The target is a bacterial Activator of Hsp90 ATPase homologue 1/2-like C-terminal domain-containing protein.

Target sequence: MTEGFVSAWPAAQLDKEVIVTRVVAAGLDRAFAAWADPAQIVQWFGPEGFTLDTHEIDIRPGGRWRFDMIAPDGTAFSNRITFLRIEPSRLIEADHGTDADDDPDRFRLLVTFDAQDNGKTVVTLRQMHPTPERRGIVIGFGAVEFGGQTLDKLARHVER

Starting minibinder: DKIDEMLDLVEELRELKRKGASKKKKDEVMKKMKKLRKEILPDSGYALYVKIVMTWAIIELDK

Backbone model:
């Protein structure tokens, strides 16, 4: 068992979390850089069908990524991710929500990276919601499916 | 409530997609979703996920 698996998981509140995982055919540092390099994450992040328009990106503890997700009809949806903790090639922890200070439904993201013996990386995306009821609602809206789409786009990005 | 109603509409659209329903039927559900979105989004704590599911619905209508 790799150290990253154990040390990267805070105490689980599983009734509040949505967890999606994907094995990508890329080494640990390449998988991590896909998330941590501003020039990369803007290329692949998000569910299928969106394009992204970045207004501000600073991937450091306390830094922010402010961007619009743009629907096929041109409608823009504001997003803000505020980075909290970044441990190179191990984890990224952040808050995600709309680009509004008063958004009570921001959720915590934890992305962890764990190397396999075969040169591949297990990427785990945890969404931590404030209540079990909120978790159930976002699952009903497709949080599992959309998280899977995001990690599929990550895989396509790093496996080229 | 309005969130439960939106969840029901999302599931209805998923069912219509699964059984290959006409674009016209999917459009009718989408119209209801757009109306309900306006009632939810200005003060909704679920705004991000509602926006994401509306984008998915738009993509489904283009298929």
């Amino acid at each position: 068992m790799t150290e990253g698996f154990v040390s990267a998981w805070p105490a689980a509140q599983l009734d509040k979390e949505v967890i999606v995982t994907r094995v990508v055919a890329a080494g640990l540092d390449r998988a991590f850089a896909a998330w941590a390099d501003p020039a990369q994450i803007v290329q692949w992040f998000g569910p299928e069908g969106f394009t992204l328009d970045t207004h501000e990106i600073d991937i450091r503890p306390g830094g922010r990524w402010r961007f619009d997700m743009i629907a096929p009809d041109g409608t823009a949806f504001s997003n803000r991710i505020t980075f909290l903790r970044i441990e190179p090639s191990r984890l990224i922890e952040a808050d995600h929500g709309t680009d509004a200070d008063d958004d009570p439904d921001r959720f915590r993201l934890l992305v962890t990276f764990d190397a396999q013996d075969n040169g591949k990386t297990v990427v785990t995306l945890r969404q931590m919601h404030p209540t079990p009821e909120r978790r159930g609602i976002v699952i009903g809206f497709g949080a599992v499916e959309f998280g899977g789409q995001t990690l599929d786009k990550l895989a396509r990005h790093v496996e080229r | 409530d309005k969130i439960d109603e939106m969840l029901d509409l999302v599931e209805e659209l998923r069912e219509l997609k699964r059984k290959g329903a006409s674009k016209k039927k999917k459009d009718e559900v989408m119209k209801k979703m757009k109306k309900l979105r306006k009632e939810i989004l200005p003060d909704s704590g679920y705004a991000l996920y509602v926006k994401i599911v509306m984008t998915w619905a738009i993509i489904e209508l283009d298929k």

Every structure and binding effect described here is computed, and none is measured.

Is the swap V53->L, in the binder's third helix, predicted to favour binding? The parent sequence, meaning the best design so far, is the starting one. It has no reliable modelled placement on the target, so V53 has no contacts to report.

Prediction: No, it is unfavourable. This candidate also lacks a reliable placement, leaving no contacts to explain the decline.

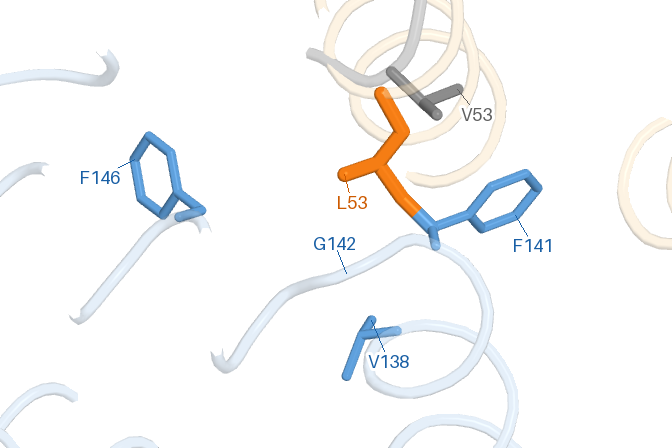
V53->L near target V138, F141 and F146, with the old side chain gray, the new one orange and target residues blue. Each close-up shows one of several predicted models, with close polar atoms joined by dashes; the discussion ignores those that don't recur across predictions.

Could S44->A, at a binder loop position with no established partner, cost some predicted grip?

Prediction: Yes, the grip loosens. Alanine removes a hydroxyl, but with neither design convincingly docked, the cause is unclear.

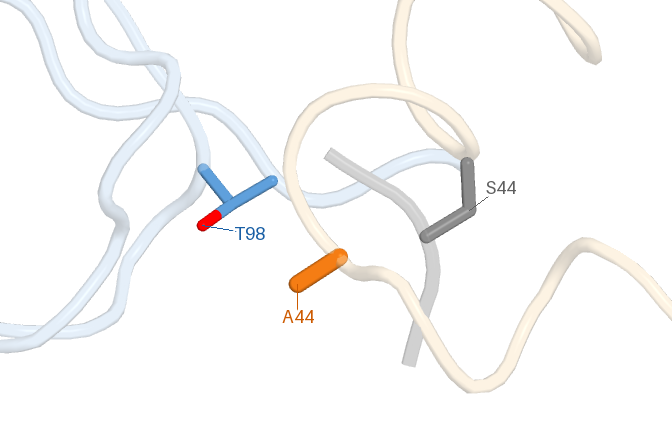
S44->A near target T98.

Is V50->D, at another third-helix position without known contacts, an expected upgrade or downgrade for binding?

Prediction: A downgrade. The binder's placement remains uncertain, so no particular contact can be blamed on the new charge.

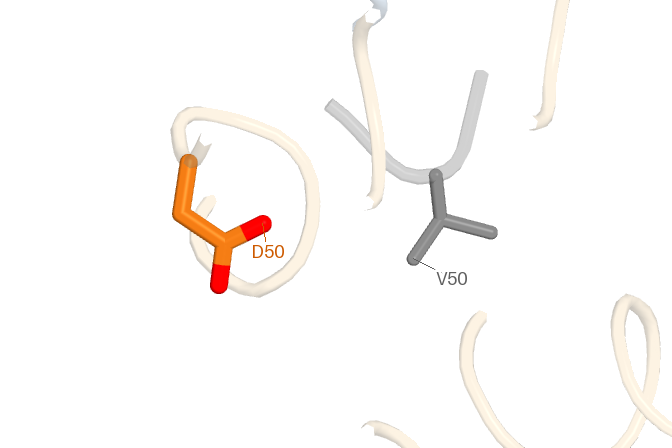
V50->D, with no target residue close enough to draw.

Do R14->L in the first helix and T55->V in the third impair predicted binding? Neither old residue has a known partner.

Prediction: Yes, binding is impaired. Both swaps add hydrophobic character without settling the binder on the target, and their effects cannot be separated.

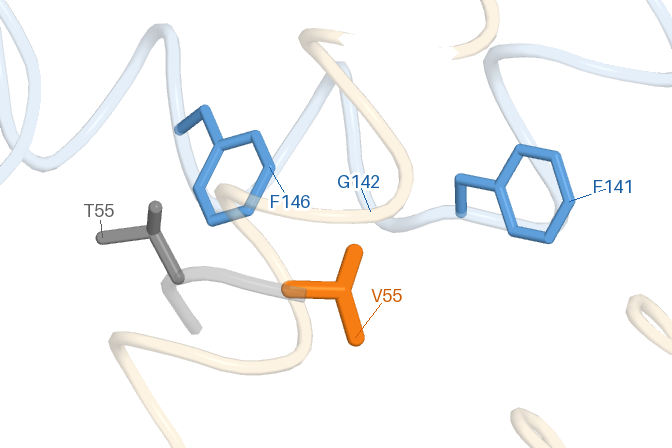
T55->V near target F141, G142 and F146.

Compared with the parent sequence, does L48->I improve predicted binding? L48 begins the third helix and has no dependable contacts.

Prediction: Yes, binding improves, and this candidate becomes the parent sequence. The binder now has a credible placement, with I48 against target G97 and T98. Isoleucine branches closer to the backbone than leucine, which may fit this surface better.

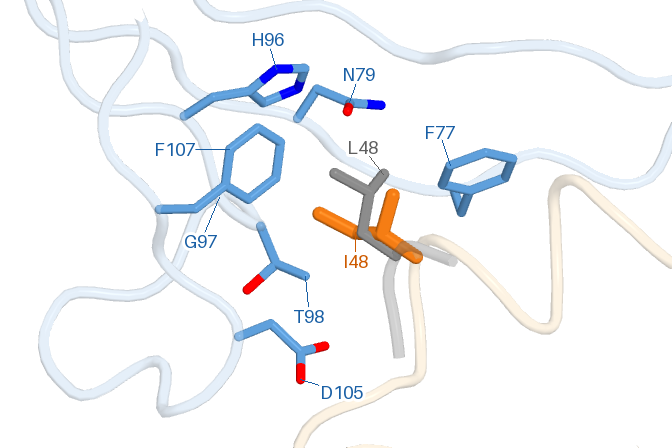
L48->I near target F77, G97 and T98.

Are M6->R, R14->M and W56->Y together expected to favour binding? Binder M6 rests on target F141, R14 hydrogen-bonds to the backbone of target G140 and F141, and W56 lies against target F146.

Prediction: No, they are strongly unfavourable, and the placement becomes uncertain. Methionine cannot replace arginine's hydrogen bonds and tyrosine offers a smaller ring than tryptophan, but any of the swaps could be responsible.

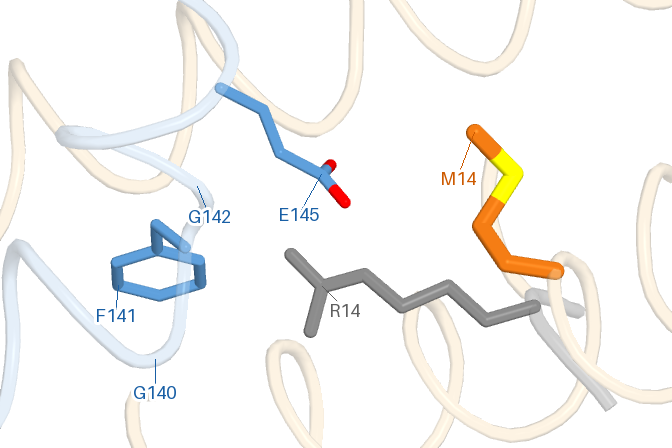
R14->M near target G140 and F141.

Could D43->L, Y49->S and I58->L weaken the predicted grip? Binder loop residue D43 grazes target P104. In the third helix, Y49 nestles among target F107, V138, F141 and A143 and hydrogen-bonds to Q127, while I58 meets target P72 and D73.

Prediction: Yes, the grip loosens greatly, and no convincing complex remains. Serine probably leaves the tyrosine's largely hydrophobic pocket empty, though the other swaps may contribute.

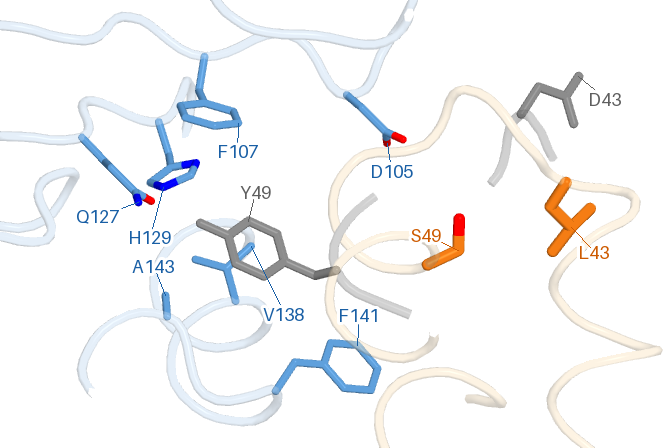
Y49->S and D43->L near target D105, F107, Q127 and V138.

Is T55->Q a predicted upgrade or downgrade? Binder T55 sits against target F50, A71 and P72.

Prediction: A large downgrade, with no dependable docking. Glutamine's longer polar side chain probably fits poorly in this mostly nonpolar spot.

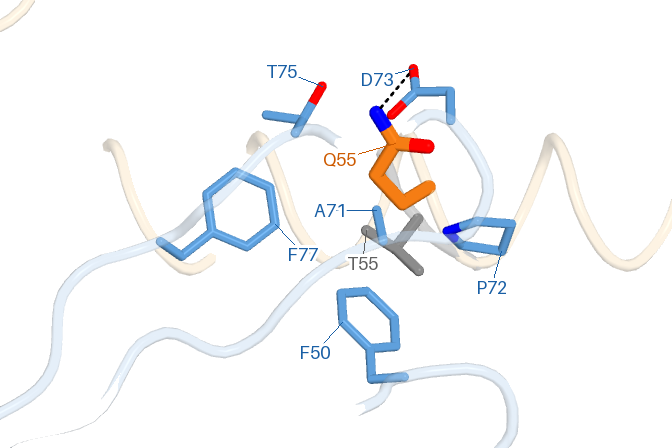
T55->Q near target F50, A71 and P72.

Does I58->H impair modelled binding? Binder I58 leans on the target loop at P72 and D73.

Prediction: Yes, severely, and the binder loses its defined position. A flat, polar ring may cover the proline less well than isoleucine does.

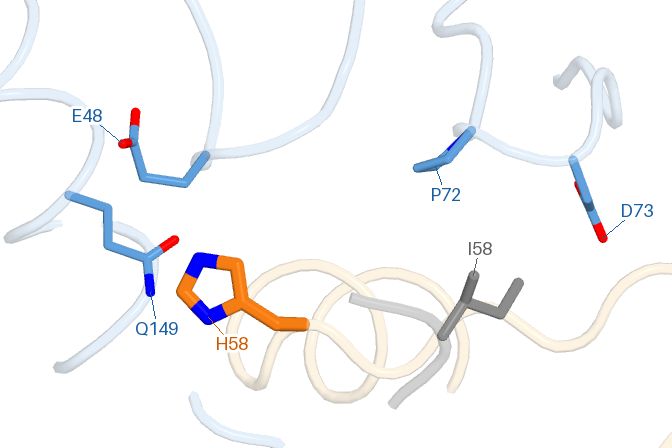
I58->H near target P72 and D73.

Do the loop swaps S44->Y and Y46->E improve predicted binding over the parent sequence? Binder S44 brushes target D105, while Y46 makes a backbone hydrogen bond to it and lies against target R134 and I137.

Prediction: No, binding declines sharply and the placement is unresolved. Losing the ring at 46, putting a negative charge near target D105, or adding bulk at 44 could each be the cause.

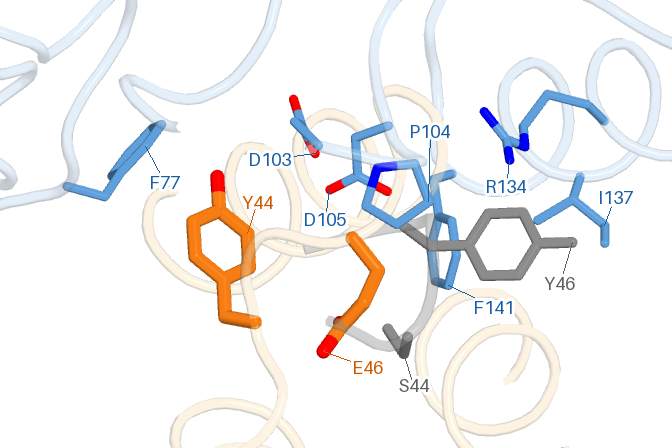
Y46->E and S44->Y near target D105, R134 and I137.

Are A47->P and K51->Y predicted to be favourable? Binder A47, just before the third helix, makes a backbone hydrogen bond to target D105, and K51 lies along target F77.

Prediction: Yes, strongly favourable, and this candidate becomes the parent sequence. Binder P47 rests against target D105 and R134, and Y51 still meets target F77. Binder R37 gains a salt bridge to target D73 and a hydrogen bond to T75, and binder Y49 settles against target Q127. Binder Y46 loses its hydrogen bond to target D105, while binder Y49 and V50 leave target F141. Proline may stiffen the entry to the helix, although neither swap is tested alone.

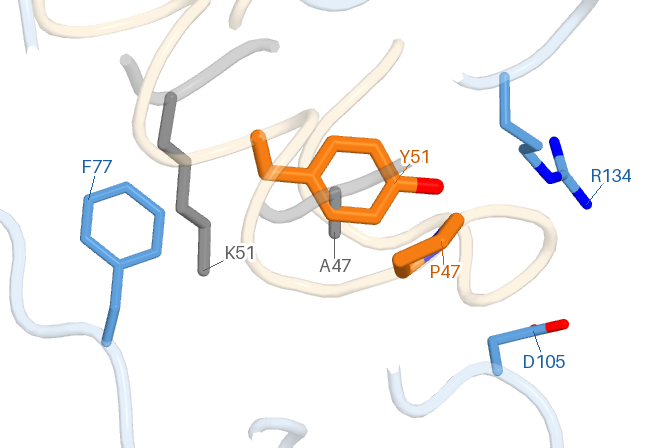
A47->P and K51->Y near target F77, D105 and R134.

Could Y49->D, M54->E and E60->D, all in the third helix, cost predicted grip? Binder Y49 sits among target F107, Q127, H129, V138 and F146, hydrogen-bonding to Q127. Binder M54 touches target F141, and E60 hydrogen-bonds to target Q149.

Prediction: Yes, the grip loosens drastically, leaving no trustworthy complex. Charges are costly to bury against hydrophobic surfaces, and aspartate at 60 has less reach; either could contribute.

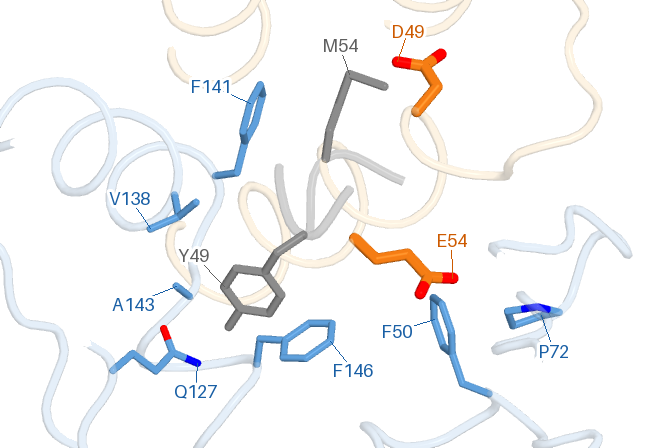
Y49->D and M54->E near target Q127, V138, F141 and F146.

Is Y49->F alone an expected upgrade or downgrade? Binder Y49 fills that same pocket, with its hydrogen bond to target Q127.

Prediction: Neither; it is a sideways move, and the parent sequence stays. F49 loses the hydrogen bond but keeps the ring's neighbours and adds target A143, while binder V53 reaches target V138. The ring seems to matter more than the hydroxyl.

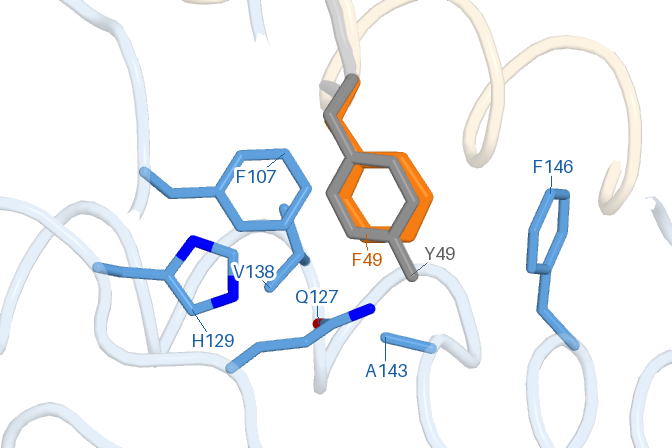
Y49->F near target F107, Q127, V138 and F146.

Do M6->Q, Y49->F and Y51->K impair predicted binding? Binder M6 touches target F141, Y49 occupies the pocket beside target Q127, and Y51 rests on target F77.

Prediction: No, they improve it, and this candidate becomes the parent sequence. Q6 and K51 keep the same partners, and F49 holds the pocket without the hydrogen bond. Binder V50 regains target F141, while binder Y46 leaves target I137. Since Y49->F alone is neutral, the gain probably involves the other swaps, though the contacts do not clearly explain it.

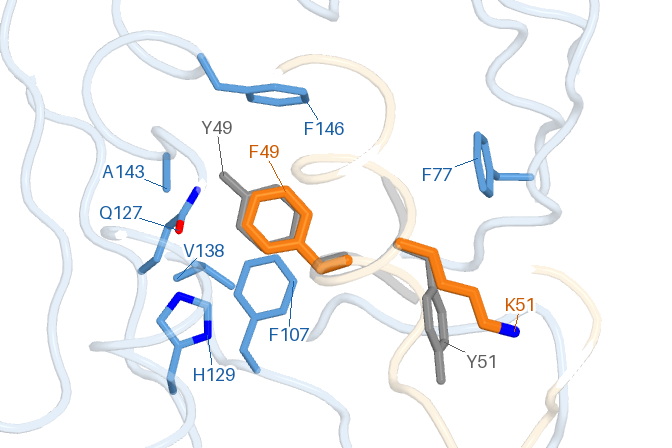
Y49->F and Y51->K near target F77, F107, Q127 and F146.

Do V10->I, R37->Q and M54->P improve predicted binding over the parent sequence? Binder V10 and M54 both touch target F141. Binder R37, in the second helix, forms a salt bridge with target D73 and a hydrogen bond with T75.

Prediction: No, binding declines steeply, and the docking becomes unreliable. Proline in mid-helix breaks backbone hydrogen bonding and is the likeliest cause, though it is not isolated.

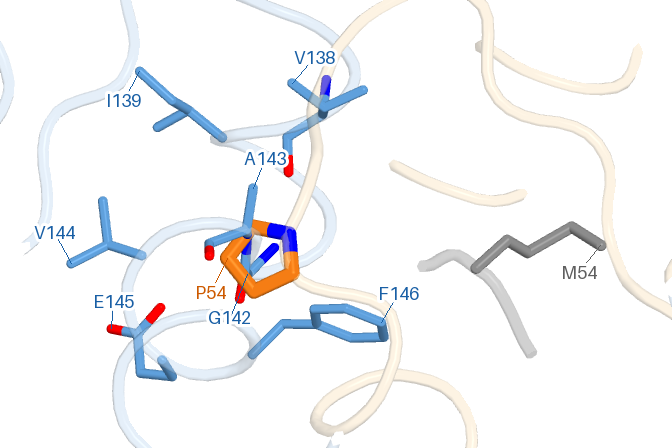
M54->P near target V138, G142 and F146.

Is K51->R predicted to be a favourable change? Binder K51 lies along target F77.

Prediction: It is neutral, so the parent sequence stays. R51 only skims target F77, suggesting that close contact from this position is not essential.

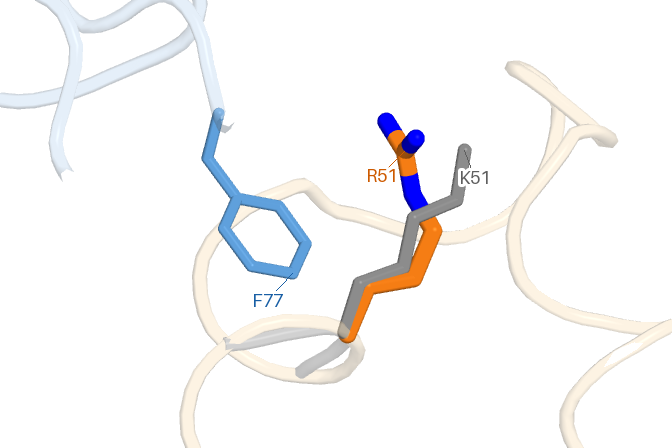
K51->R near target F77.

Could I52->L, W56->P and A57->S cost predicted grip? Binder I52 meets target M69, F77 and F146, and A57 touches target F141. Binder W56 spans target P47, F50, G142, E145, F146 and Q149, hydrogen-bonding to the last.

Prediction: Yes, the grip loosens greatly, and no credible placement survives. Proline removes a broad aromatic surface and probably distorts the helix, although the other swaps may share the blame.

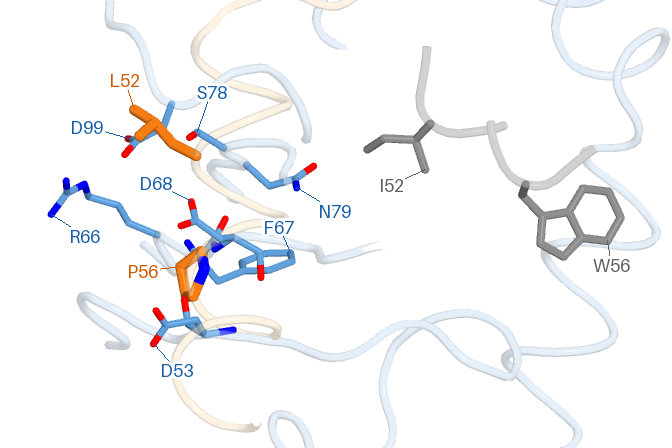
W56->P and I52->L, drawn with target F67, S78 and N79.

Is the candidate with E28->A, R37->Q and F49->Y a predicted upgrade or downgrade? Binder E28, in the second helix, has no lasting partner. Binder R37 bonds to target D73 and T75, and F49 fills the pocket by target F107 and F146.

Prediction: Neither, and the parent sequence is kept. A28 and Q37 make no persistent target contact, while Y49 restores the hydrogen bond to target Q127. The salt bridge appears dispensable, unless the other swaps offset its loss.

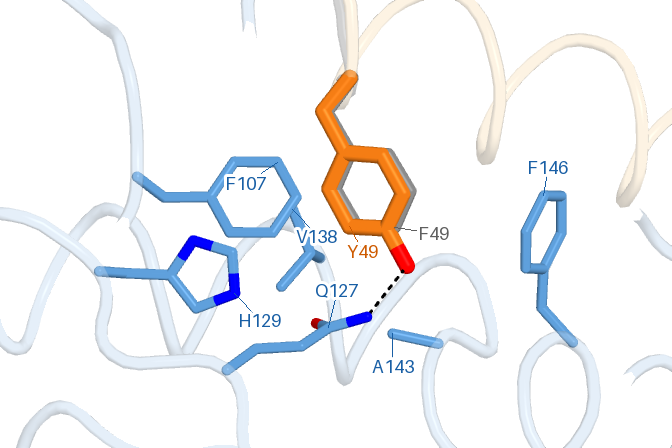
F49->Y near target F107, Q127 and F146.

The best design overall carries M6->Q, A47->P, L48->I and Y49->F. It is predicted to bind far better than the starting design, with a confidently modelled interface.

Final minibinder: DKIDEQLDLVEELRELKRKGASKKKKDEVMKKMKKLRKEILPDSGYPIFVKIVMTWAIIELDK

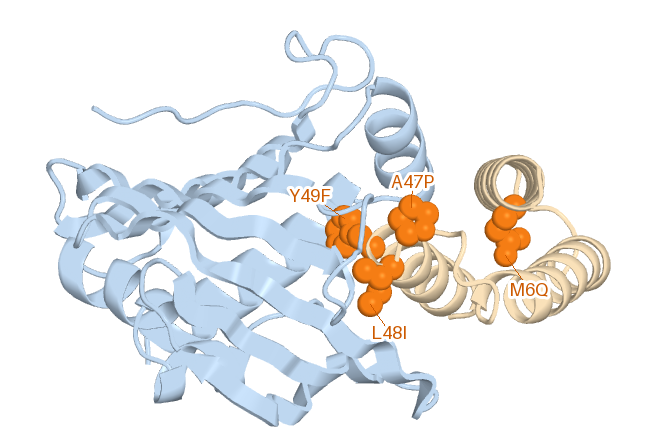
The final complex, with the target pale blue, the binder pale orange and side chains that differ from the start as orange spheres.

The predictions favour a binder that lays a largely hydrophobic third helix against the target's aromatic residues. At its entry, they favour binder P47 beside target D105 and R134, then the beta-branched I48 against target F77, G97 and T98. Binder position 49 suits an aromatic ring, phenylalanine or tyrosine, in the pocket by target F107, V138 and F146. Binder I52 and W56 supply further hydrophobic bulk against target F146, and the compact T55 meets target F77.

Target F141 is surrounded by mostly nonpolar side chains, including binder I3, L7, V10, V50, V53, M54 and A57, though these are not individually shown to be essential. Binder R14 and E60 add hydrogen bonds to the target backbone at G140 and F141 and to target Q149. Positions 37 and 51 of the binder appear more forgiving.

The predictions disfavour glutamine at binder position 55 and histidine at 58. Less directly, from combined swaps, they argue against small or charged residues at 49, acidic residues at 46 or 54, and proline within the third helix.